Designing a Minibinder for a DUF4364 Domain-Containing Protein

How do you grip a mostly helical surface where greasy side chains sit among threonines and charges? Covering the nonpolar groups can pay, but every polar group buried with them needs a partner to replace water. That is the problem posed by this DUF4364 domain-containing protein from an Oscillospiraceae bacterium. Every structure and outcome here comes from computer prediction, and none from measurement.

The target: MEKDALSAGVSKVGGLFSTAEIKILVCYILSALNAPVPGRMLADVLHYEGIANCFEVNDAIAALCESGHLKPADEKDDTYVITDNGRQIADTLKTTLPLTVKDRAYKAALKMVSRFRNAKESITEISHEDGKTYITCSATDNGKPFMSVKLLVADEEQALFIKNRFLNDRSIYSEIIELLTKPDKK

The starting binder, our first running best: SDLDPGSPAGRILRRRYRAAIRPLLRSVGYEPDEVERRADEELARARDGSPALRRFLENNPEVRAEVAQ

Folding the sequences together gives this model.
């Protein structure tokens, strides 16, 4: 007990899975997402889910790149894509991992990838006018706004709550458009 | 299931599948004794008619031919 939990917070997450299991899980996640993924995002996701610490994840990514299971993406230095070899690992060895671990990790990673994309495809701005606080959330297409929602809010905490709601759920913009363009049935 | 595990064809299929997954287990860093244990566990999990064995046959025509003889 003393040896395990009393040191740094990093020791609370880690050692639950072998290096090989973490490599298989990373291949599984990237294969299922089928998109370039930042290495930091993978480390954050697996840490938050209590599966692996950042050292374990970064070590696995580096080893998988060396072995040809992953490669750096052309877009950014710190993003990775799965190779055909990595897909083979995922497809063949995924059953060596508990289903609940795979499902939790995949769902968390999908949510973070969606948030990453939403942050690139939206502009949010908190403004203060005449002692009042406003939040403006804009949906963009290649950096050009095509829809903006400006709301009077009680304070900056409510502004941040609304900001995060739009970043976490891109369907809100579609739902607003749908509501405004539907024929009135009542 | 494609093949009965007790049949000659089923034994060939499982032997080939084990041989295919052993290098994959090595590539992610398992030591030799762990490779054999993990391969045994995977074969036990991949029972007759499993999606894993079926997909293995689909992706490996030379194995499919050997199993057919």
């Amino acid at each position: 007990m003393e040896k395990d939990a009393l040191s740094a917070g990093v020791s609370k997450v880690g050692g639950l899975f072998s290096t090989a299991e973490i490599k298989i899980l990373v291949c599984y996640i990237l294969s299922a997402l089928n998109a370039p993924v930042p290495g930091r995002m993978l480390a954050d996701v697996l840490h938050y889910e209590g599966i692996a610490n950042c050292f374990e994840v970064n070590d696995a990514i580096a080893a998988l790149c060396e072995s040809g299971h992953l490669k750096p993406a052309d877009e950014k230095d710190d993003t990775y894509v799965i190779t055909d070899n990595g897909r083979q690992i995922a497809d063949t060895l995924k059953t060596t991992l508990p289903l609940t671990v795979k499902d939790r990790a995949y769902k968390a990673a999908l949510k973070m990838v969606s948030r990453f994309r939403n942050a690139k495809e939206s502009i949010t701005e908190i403004s203060h006018e005449d002692g009042k606080t406003y939040i403006t959330c804009s949906a963009t297409d290649n950096g050009k706004p095509f829809m903006s929602v400006k709301l009077l809010v009680a304070d900056e905490e409510q502004a941040l709550f609304i900001k995060n709601r739009f970043l976490n759920d891109r369907s809100i913009y579609s739902e607003i458009i749908e509501l405004l363009t539907k024929p009135d049935k009542k | 299931s494609d093949l009965d595990p007790g049949s000659p064809a089923g034994r060939i299929l499982r032997r080939r599948y084990r041989a295919a997954i052993r290098p994959l287990l090595r590539s992610v860093g398992y030591e030799p004794d762990e490779v054999e244990r993990r391969a045994d566990e995977e074969l036990a999990r991949a029972r007759d008619g499993s999606p894993a064995l079926r997909r293995f046959l689909e992706n490996n025509p030379e194995v499919r031919a050997e199993v057919a003889q």

Swaps always name binder residues, and each design is built on the running best and compared with it.

1. Is predicted binding enhanced by L24P, L25A, E42Q and R55Q? Binder L24 rests on target Q88, I89 and T92, and L25 on L93; E42 and R55 hydrogen-bond to target T95 and the D91 backbone, respectively. No, it is greatly diminished, and no reliable pose emerges. Proline may disrupt helix 1, though the blame cannot be apportioned.

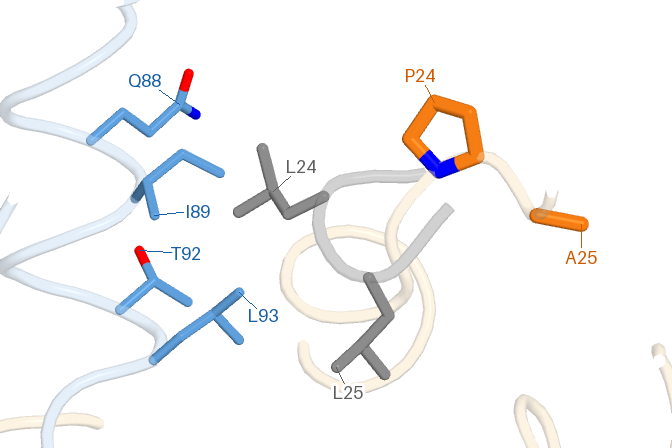
L24P and L25A laid onto the earlier pose by target Q88, I89, T92 and L93, with old side chains gray, new ones orange and target residues blue. Each close-up shows one of several predicted models, with close polar atoms joined by dashes; the description keeps to bonds found in a majority of the models.

2. How do L24M, V28I, G29A and Y30F look for binding? Beside L24, binder V28 nestles among target A20, K23, I24 and I89, Y30 touches target A20, and G29 has no steady partner. Poor: predicted binding deteriorates. The pose becomes uncertain, so perhaps even conservative swaps can spoil this fit.

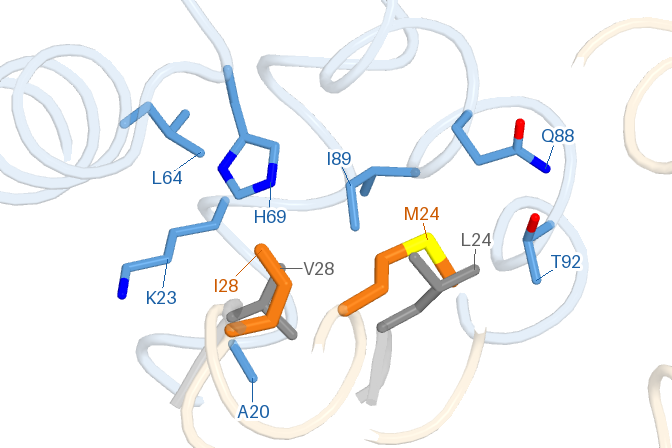
V28I and L24M near target A20, K23, Q88, I89 and T92.

3. What happens to affinity with Y17Q and R55Y? Binder Y17 grazes target T92, while R55 bonds to the target's D91 backbone, close to the like charge of K94. Predicted affinity falls sharply. With no dependable pose, either swap could be responsible.

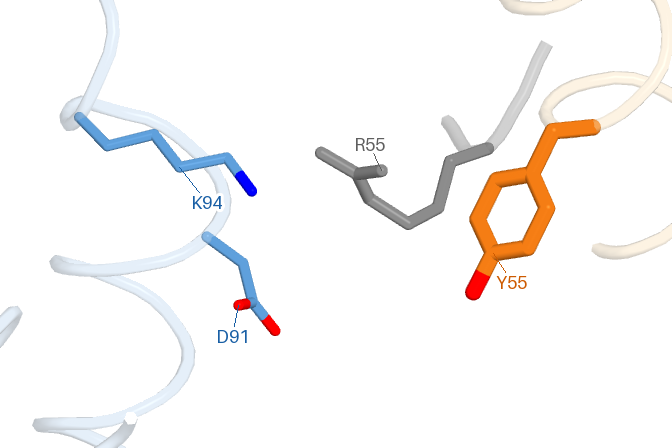
R55Y laid onto the earlier pose by target D91 and K94.

4. How would you rate A20F? The binder's A20, in helix 1, has no steady target contact. Beneficial, the prediction says, and this becomes the running best. F20 lies against target Q88, and binder R55 settles against D91, though I21 leaves T92. The ring probably covers surface that alanine cannot reach.

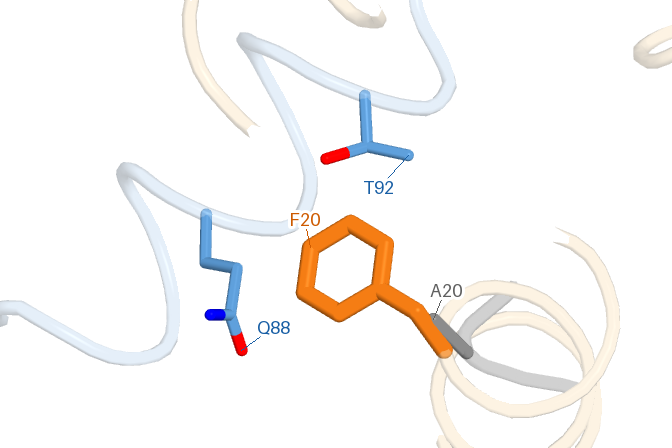
A20F beside target Q88 and T92.

5. Are S27V and E42R a gain or a loss? Binder S27 hydrogen-bonds to target H69, and E42 to T95. Seemingly a loss in predicted binding. V27 merely touches H69. R42 bonds to target T92, T95 and T96, but binder R38 loses its salt bridge to target E21, perhaps repelled by the nearby arginine. New hydrogen bonds need not mean net improvement.

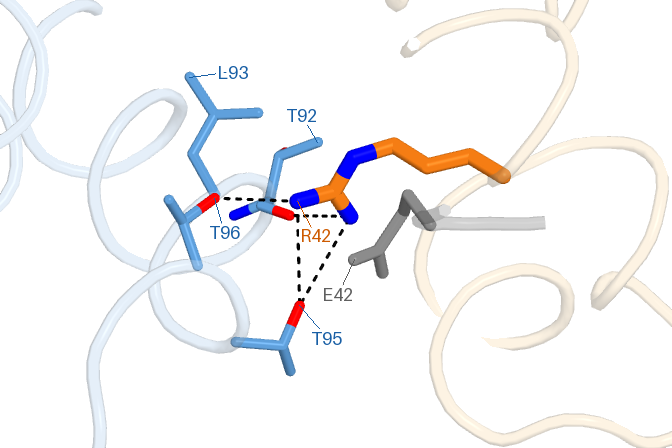
E42R among target T92, L93, T95 and T96.

6. What would you expect from Y30F and R45Q? Binder Y30, in a loop, touches target A20 and I24; R45 rests on target T95 and hydrogen-bonds to it. Expect stronger binding, probably, and both swaps carry forward. F30 adds target E21, Q45 still touches T95, and binder E42 gains contact with L93 and a bond to the T95 backbone. Shedding the hydroxyl may ease burial, but neither swap is tested alone.

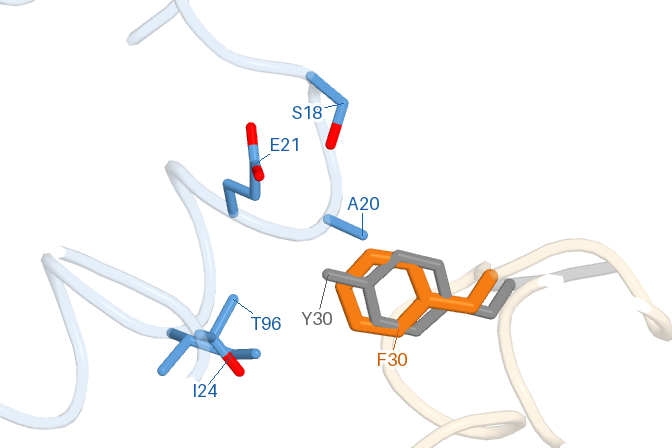
Y30F near target A20, E21 and I24.

7. Is predicted binding enhanced by P5E? Binder P5 sits in a loop, with no steady target contact. No, it is diminished. E5 finds no partner either, while binder E42 loses its packing against target L93 and T95. Nothing local explains that distant change.

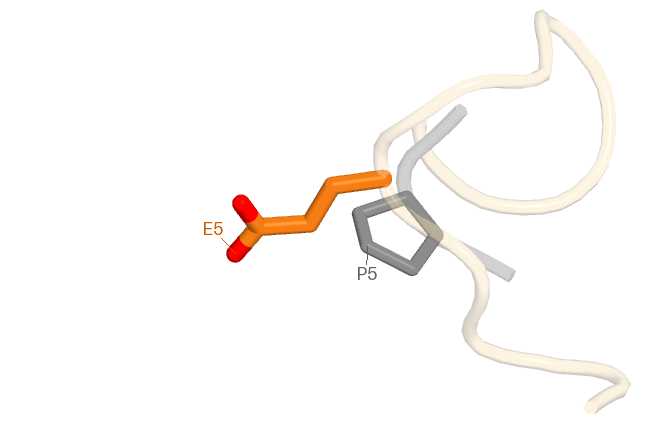
P5E, with no target residue close enough to draw.

8. How do Y17Q, L24I, F30L and A52V look? Binder L24 now spans target Q88, I89, T92 and L93, and F30 covers A20, E21 and I24; Y17 skims target T92, and A52 both D91 and T92. Very poor: predicted binding deteriorates badly, leaving no trustworthy pose. Y17Q has now appeared twice with this result, though never alone.

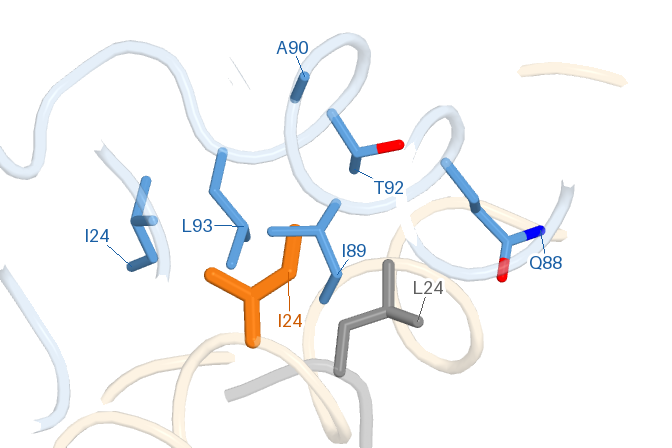
L24I laid onto the earlier pose by target Q88, I89, T92 and L93.

9. What happens to affinity with D48N? The binder's D48 is a loop residue without a steady target partner. Predicted affinity falls. N48 also stays clear; binder Q45 gains a bond to target T95, but E42 loosens from L93 and T95. Any effect is presumably indirect.

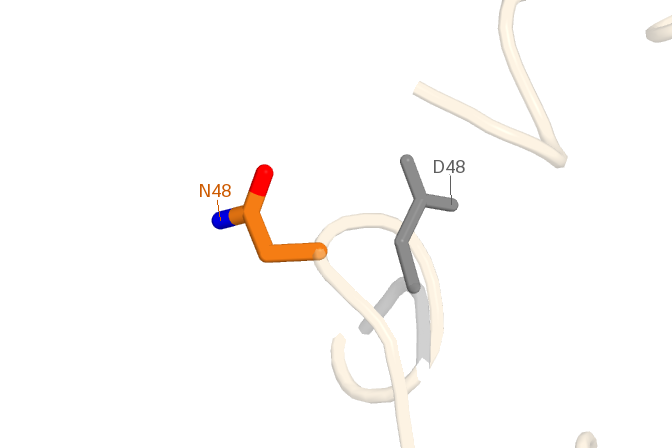
D48N, with the old binder laid onto the new pose and no target residue close enough to draw.

10. How would you rate L24R? This leucine lies across target Q88, I89, T92 and L93. Very harmful to predicted binding, and no convincing pose remains. The swap stands alone, and the likely trouble is a long, charged side chain forced onto a largely nonpolar patch.

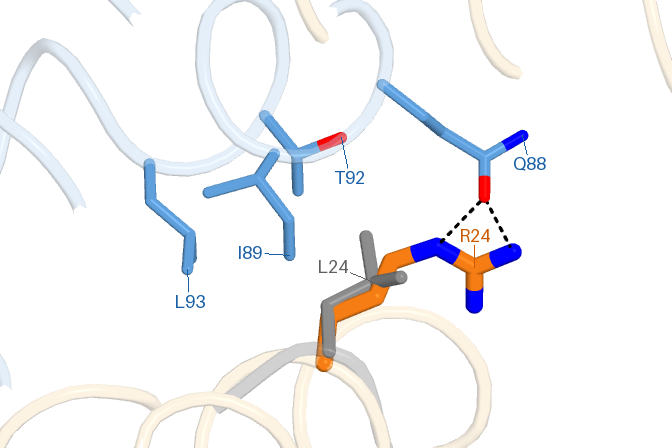
L24R against target Q88, I89, T92 and L93.

11. Are I12L and D48N a gain or a loss? Neither binder residue steadily touches the target. A loss, by the prediction. Their replacements make no steady contact, and binder E42 again loosens from target L93 and T95. Evidently I12L does not rescue D48N.

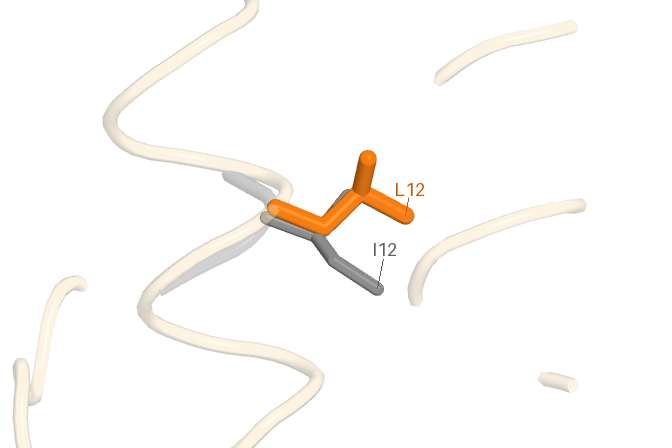
I12L, with no target residue near enough to show.

12. What would you expect from E42Y? Binder E42, in helix 2, touches target L93 and T95 and hydrogen-bonds to K94 and T95. Expect weaker binding, likely. Y42 keeps L93 and bonds to its backbone and to T96, but abandons K94 and T95. The ring may be too bulky for this corner.

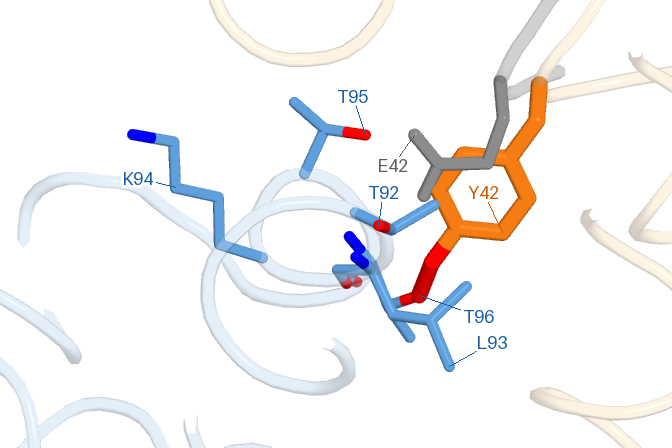
E42Y beside target T92, L93, K94, T95 and T96.

13. Is predicted binding enhanced by A52P? Binder A52, in helix 3, only brushes target D91 and T92. No, it is diminished. P52 brushes the same residues, while binder E42 loses part of its hold on target T95. Proline's rigid backbone may shift the helices.

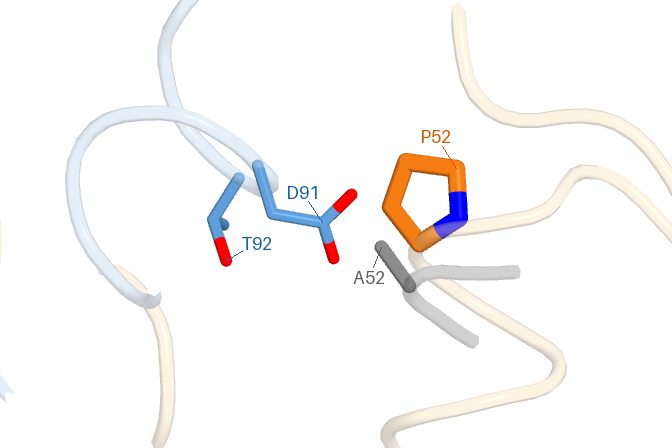
A52P near target D91 and T92.

14. How does L25F look? Binder L25 presses against target L93. Very poor: predicted binding deteriorates steeply. F25 still meets L93, but binder E42 loses its packing on L93 and T95. The larger ring probably crowds a space that leucine already fills.

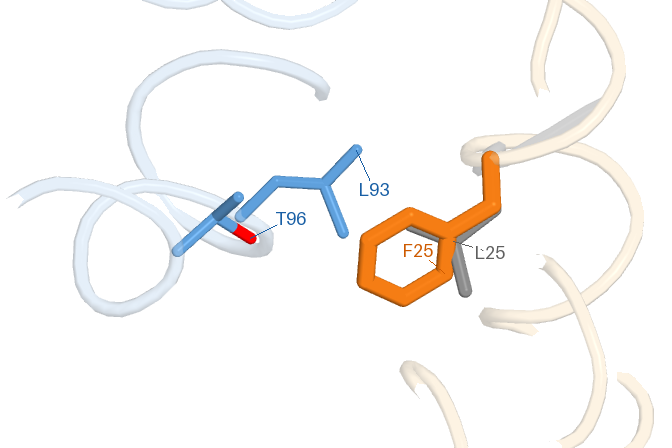
L25F beside target L93 and T96.

15. What happens to affinity with L24V and E42M? Binder L24 spans target Q88, I89, T92 and L93, while E42 touches L93 and bonds to K94 and T95. Predicted affinity falls. V24 no longer reaches Q88, and M42 lies against T92, L93 and T96 without those hydrogen bonds. Binder S27 also loses its bond to target H69. Valine may be too short, though either swap could matter.

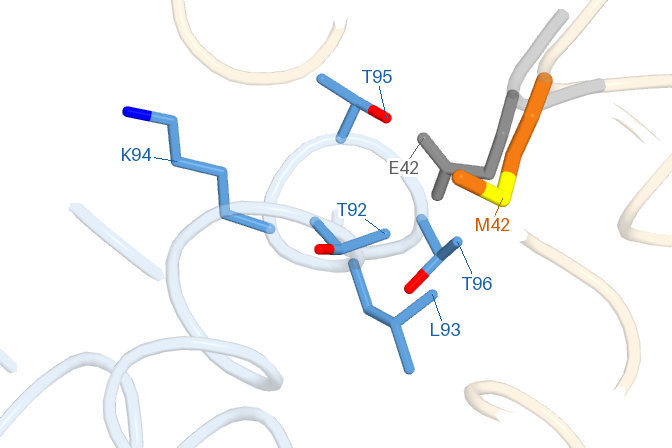
E42M among target T92, L93, K94, T95 and T96.

16. How would you rate I21V, V28I, R38P and E42M? Binder I21 grazes target T92 and L93, V28 sits among A20, K23, I24 and I89, R38 pairs with E21, and E42 holds L93, K94 and T95. Very harmful, the prediction says, with no reliable pose. R38P is a natural suspect, since it removes a salt bridge and puts proline in a helix.

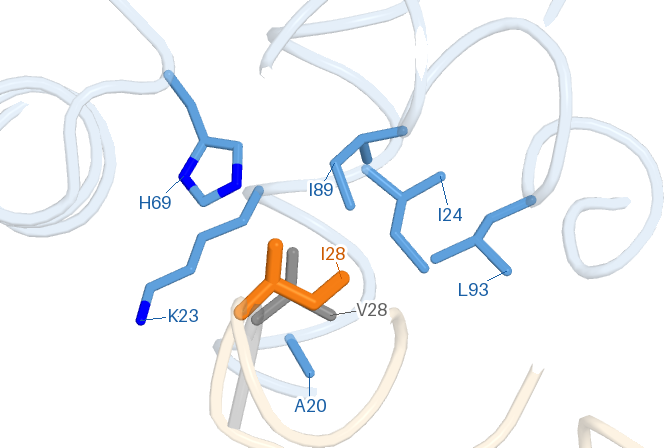
V28I near target A20, K23, I24 and I89.

17. Are F30M, E42I, A52G and R55G a gain or a loss? Binder F30 covers target A20, E21 and I24, E42 holds L93, K94 and T95, A52 brushes D91 and T92, and R55 now lacks a steady partner. Seemingly a gain in predicted binding, and all carry forward. M30 keeps only target A20, and I42 meets L93 and T96. Binder Y17 settles onto target T92 and P51 onto D91, while hydrogen bonds to H69 and K23 vanish. The glycines may let helix 3 approach more closely, but no swap earns sole credit.

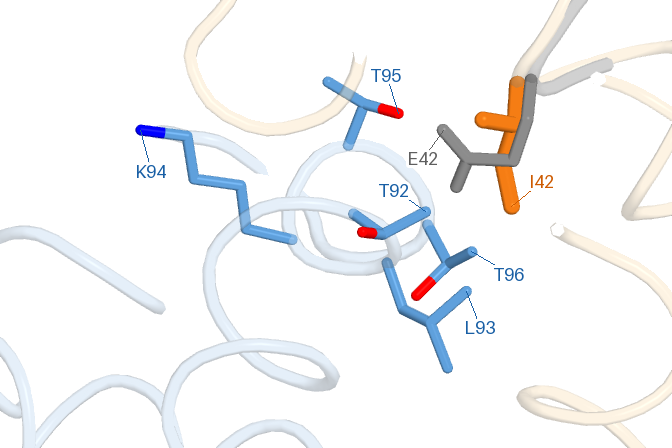
E42I beside target T92, L93, K94, T95 and T96.

18. What would you expect from F20N, S27L, M30W and I42K? Binder F20 covers target Q88 and T92, S27 skims H69 and I89, M30 touches A20, and I42 meets L93 and T96. Expect far weaker binding, likely; the pose cannot be trusted. Polar replacements at 20 and 42 could forfeit packing, and added bulk at 27 and 30 could clash.

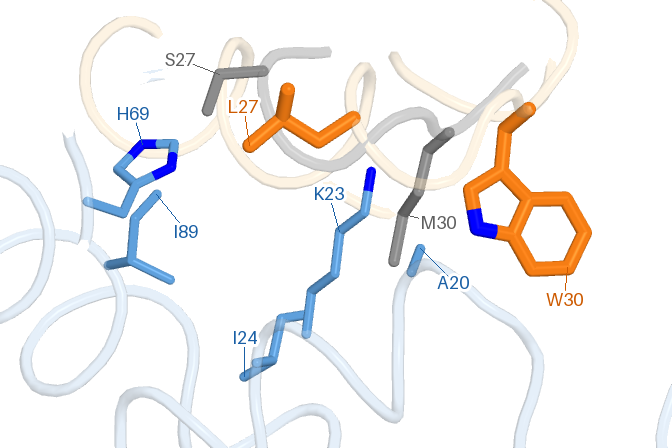
M30W and S27L laid onto the earlier pose by target A20, K23, I24, H69 and I89.

The best overall is design 17, carrying A20F, Y30M, E42I, R45Q, A52G and R55G. It has a confident modelled interface and is predicted to bind far better than the start.

Its sequence: SDLDPGSPAGRILRRRYRAFIRPLLRSVGMEPDEVERRADEILAQARDGSPGLRGFLENNPEVRAEVAQ

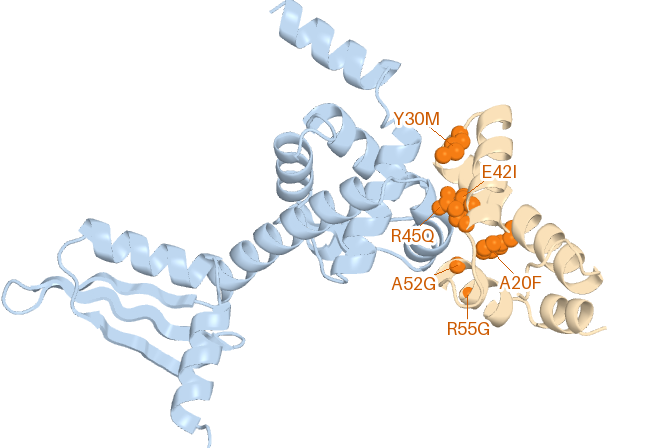
The final complex, with the target pale blue, the binder pale orange and side chains that differ from the start as orange spheres.

So what does this target want? The predictions favor well-fitted nonpolar side chains along binder helix 1: phenylalanine at 20 over target Q88 and T92, leucine at 24 across Q88, I89, T92 and L93, leucine at 25 on L93, and valine at 28 among A20, K23, I24 and I89. Around these, the favored binder has Y17 on target T92, M30 on A20, compact I42 on L93 and T96, P51 on D91, and R38 pairing with E21 and bonding to T96. Its glycines at 52 and 55 have support only as part of a group.

The predictions disfavor arginine at binder position 24, aromatic bulk at 25 or 42, and proline at 52, and even P5E and D48N, away from the interface, carry a cost. On the whole, they seem to reward close fit more than extra hydrogen bonds.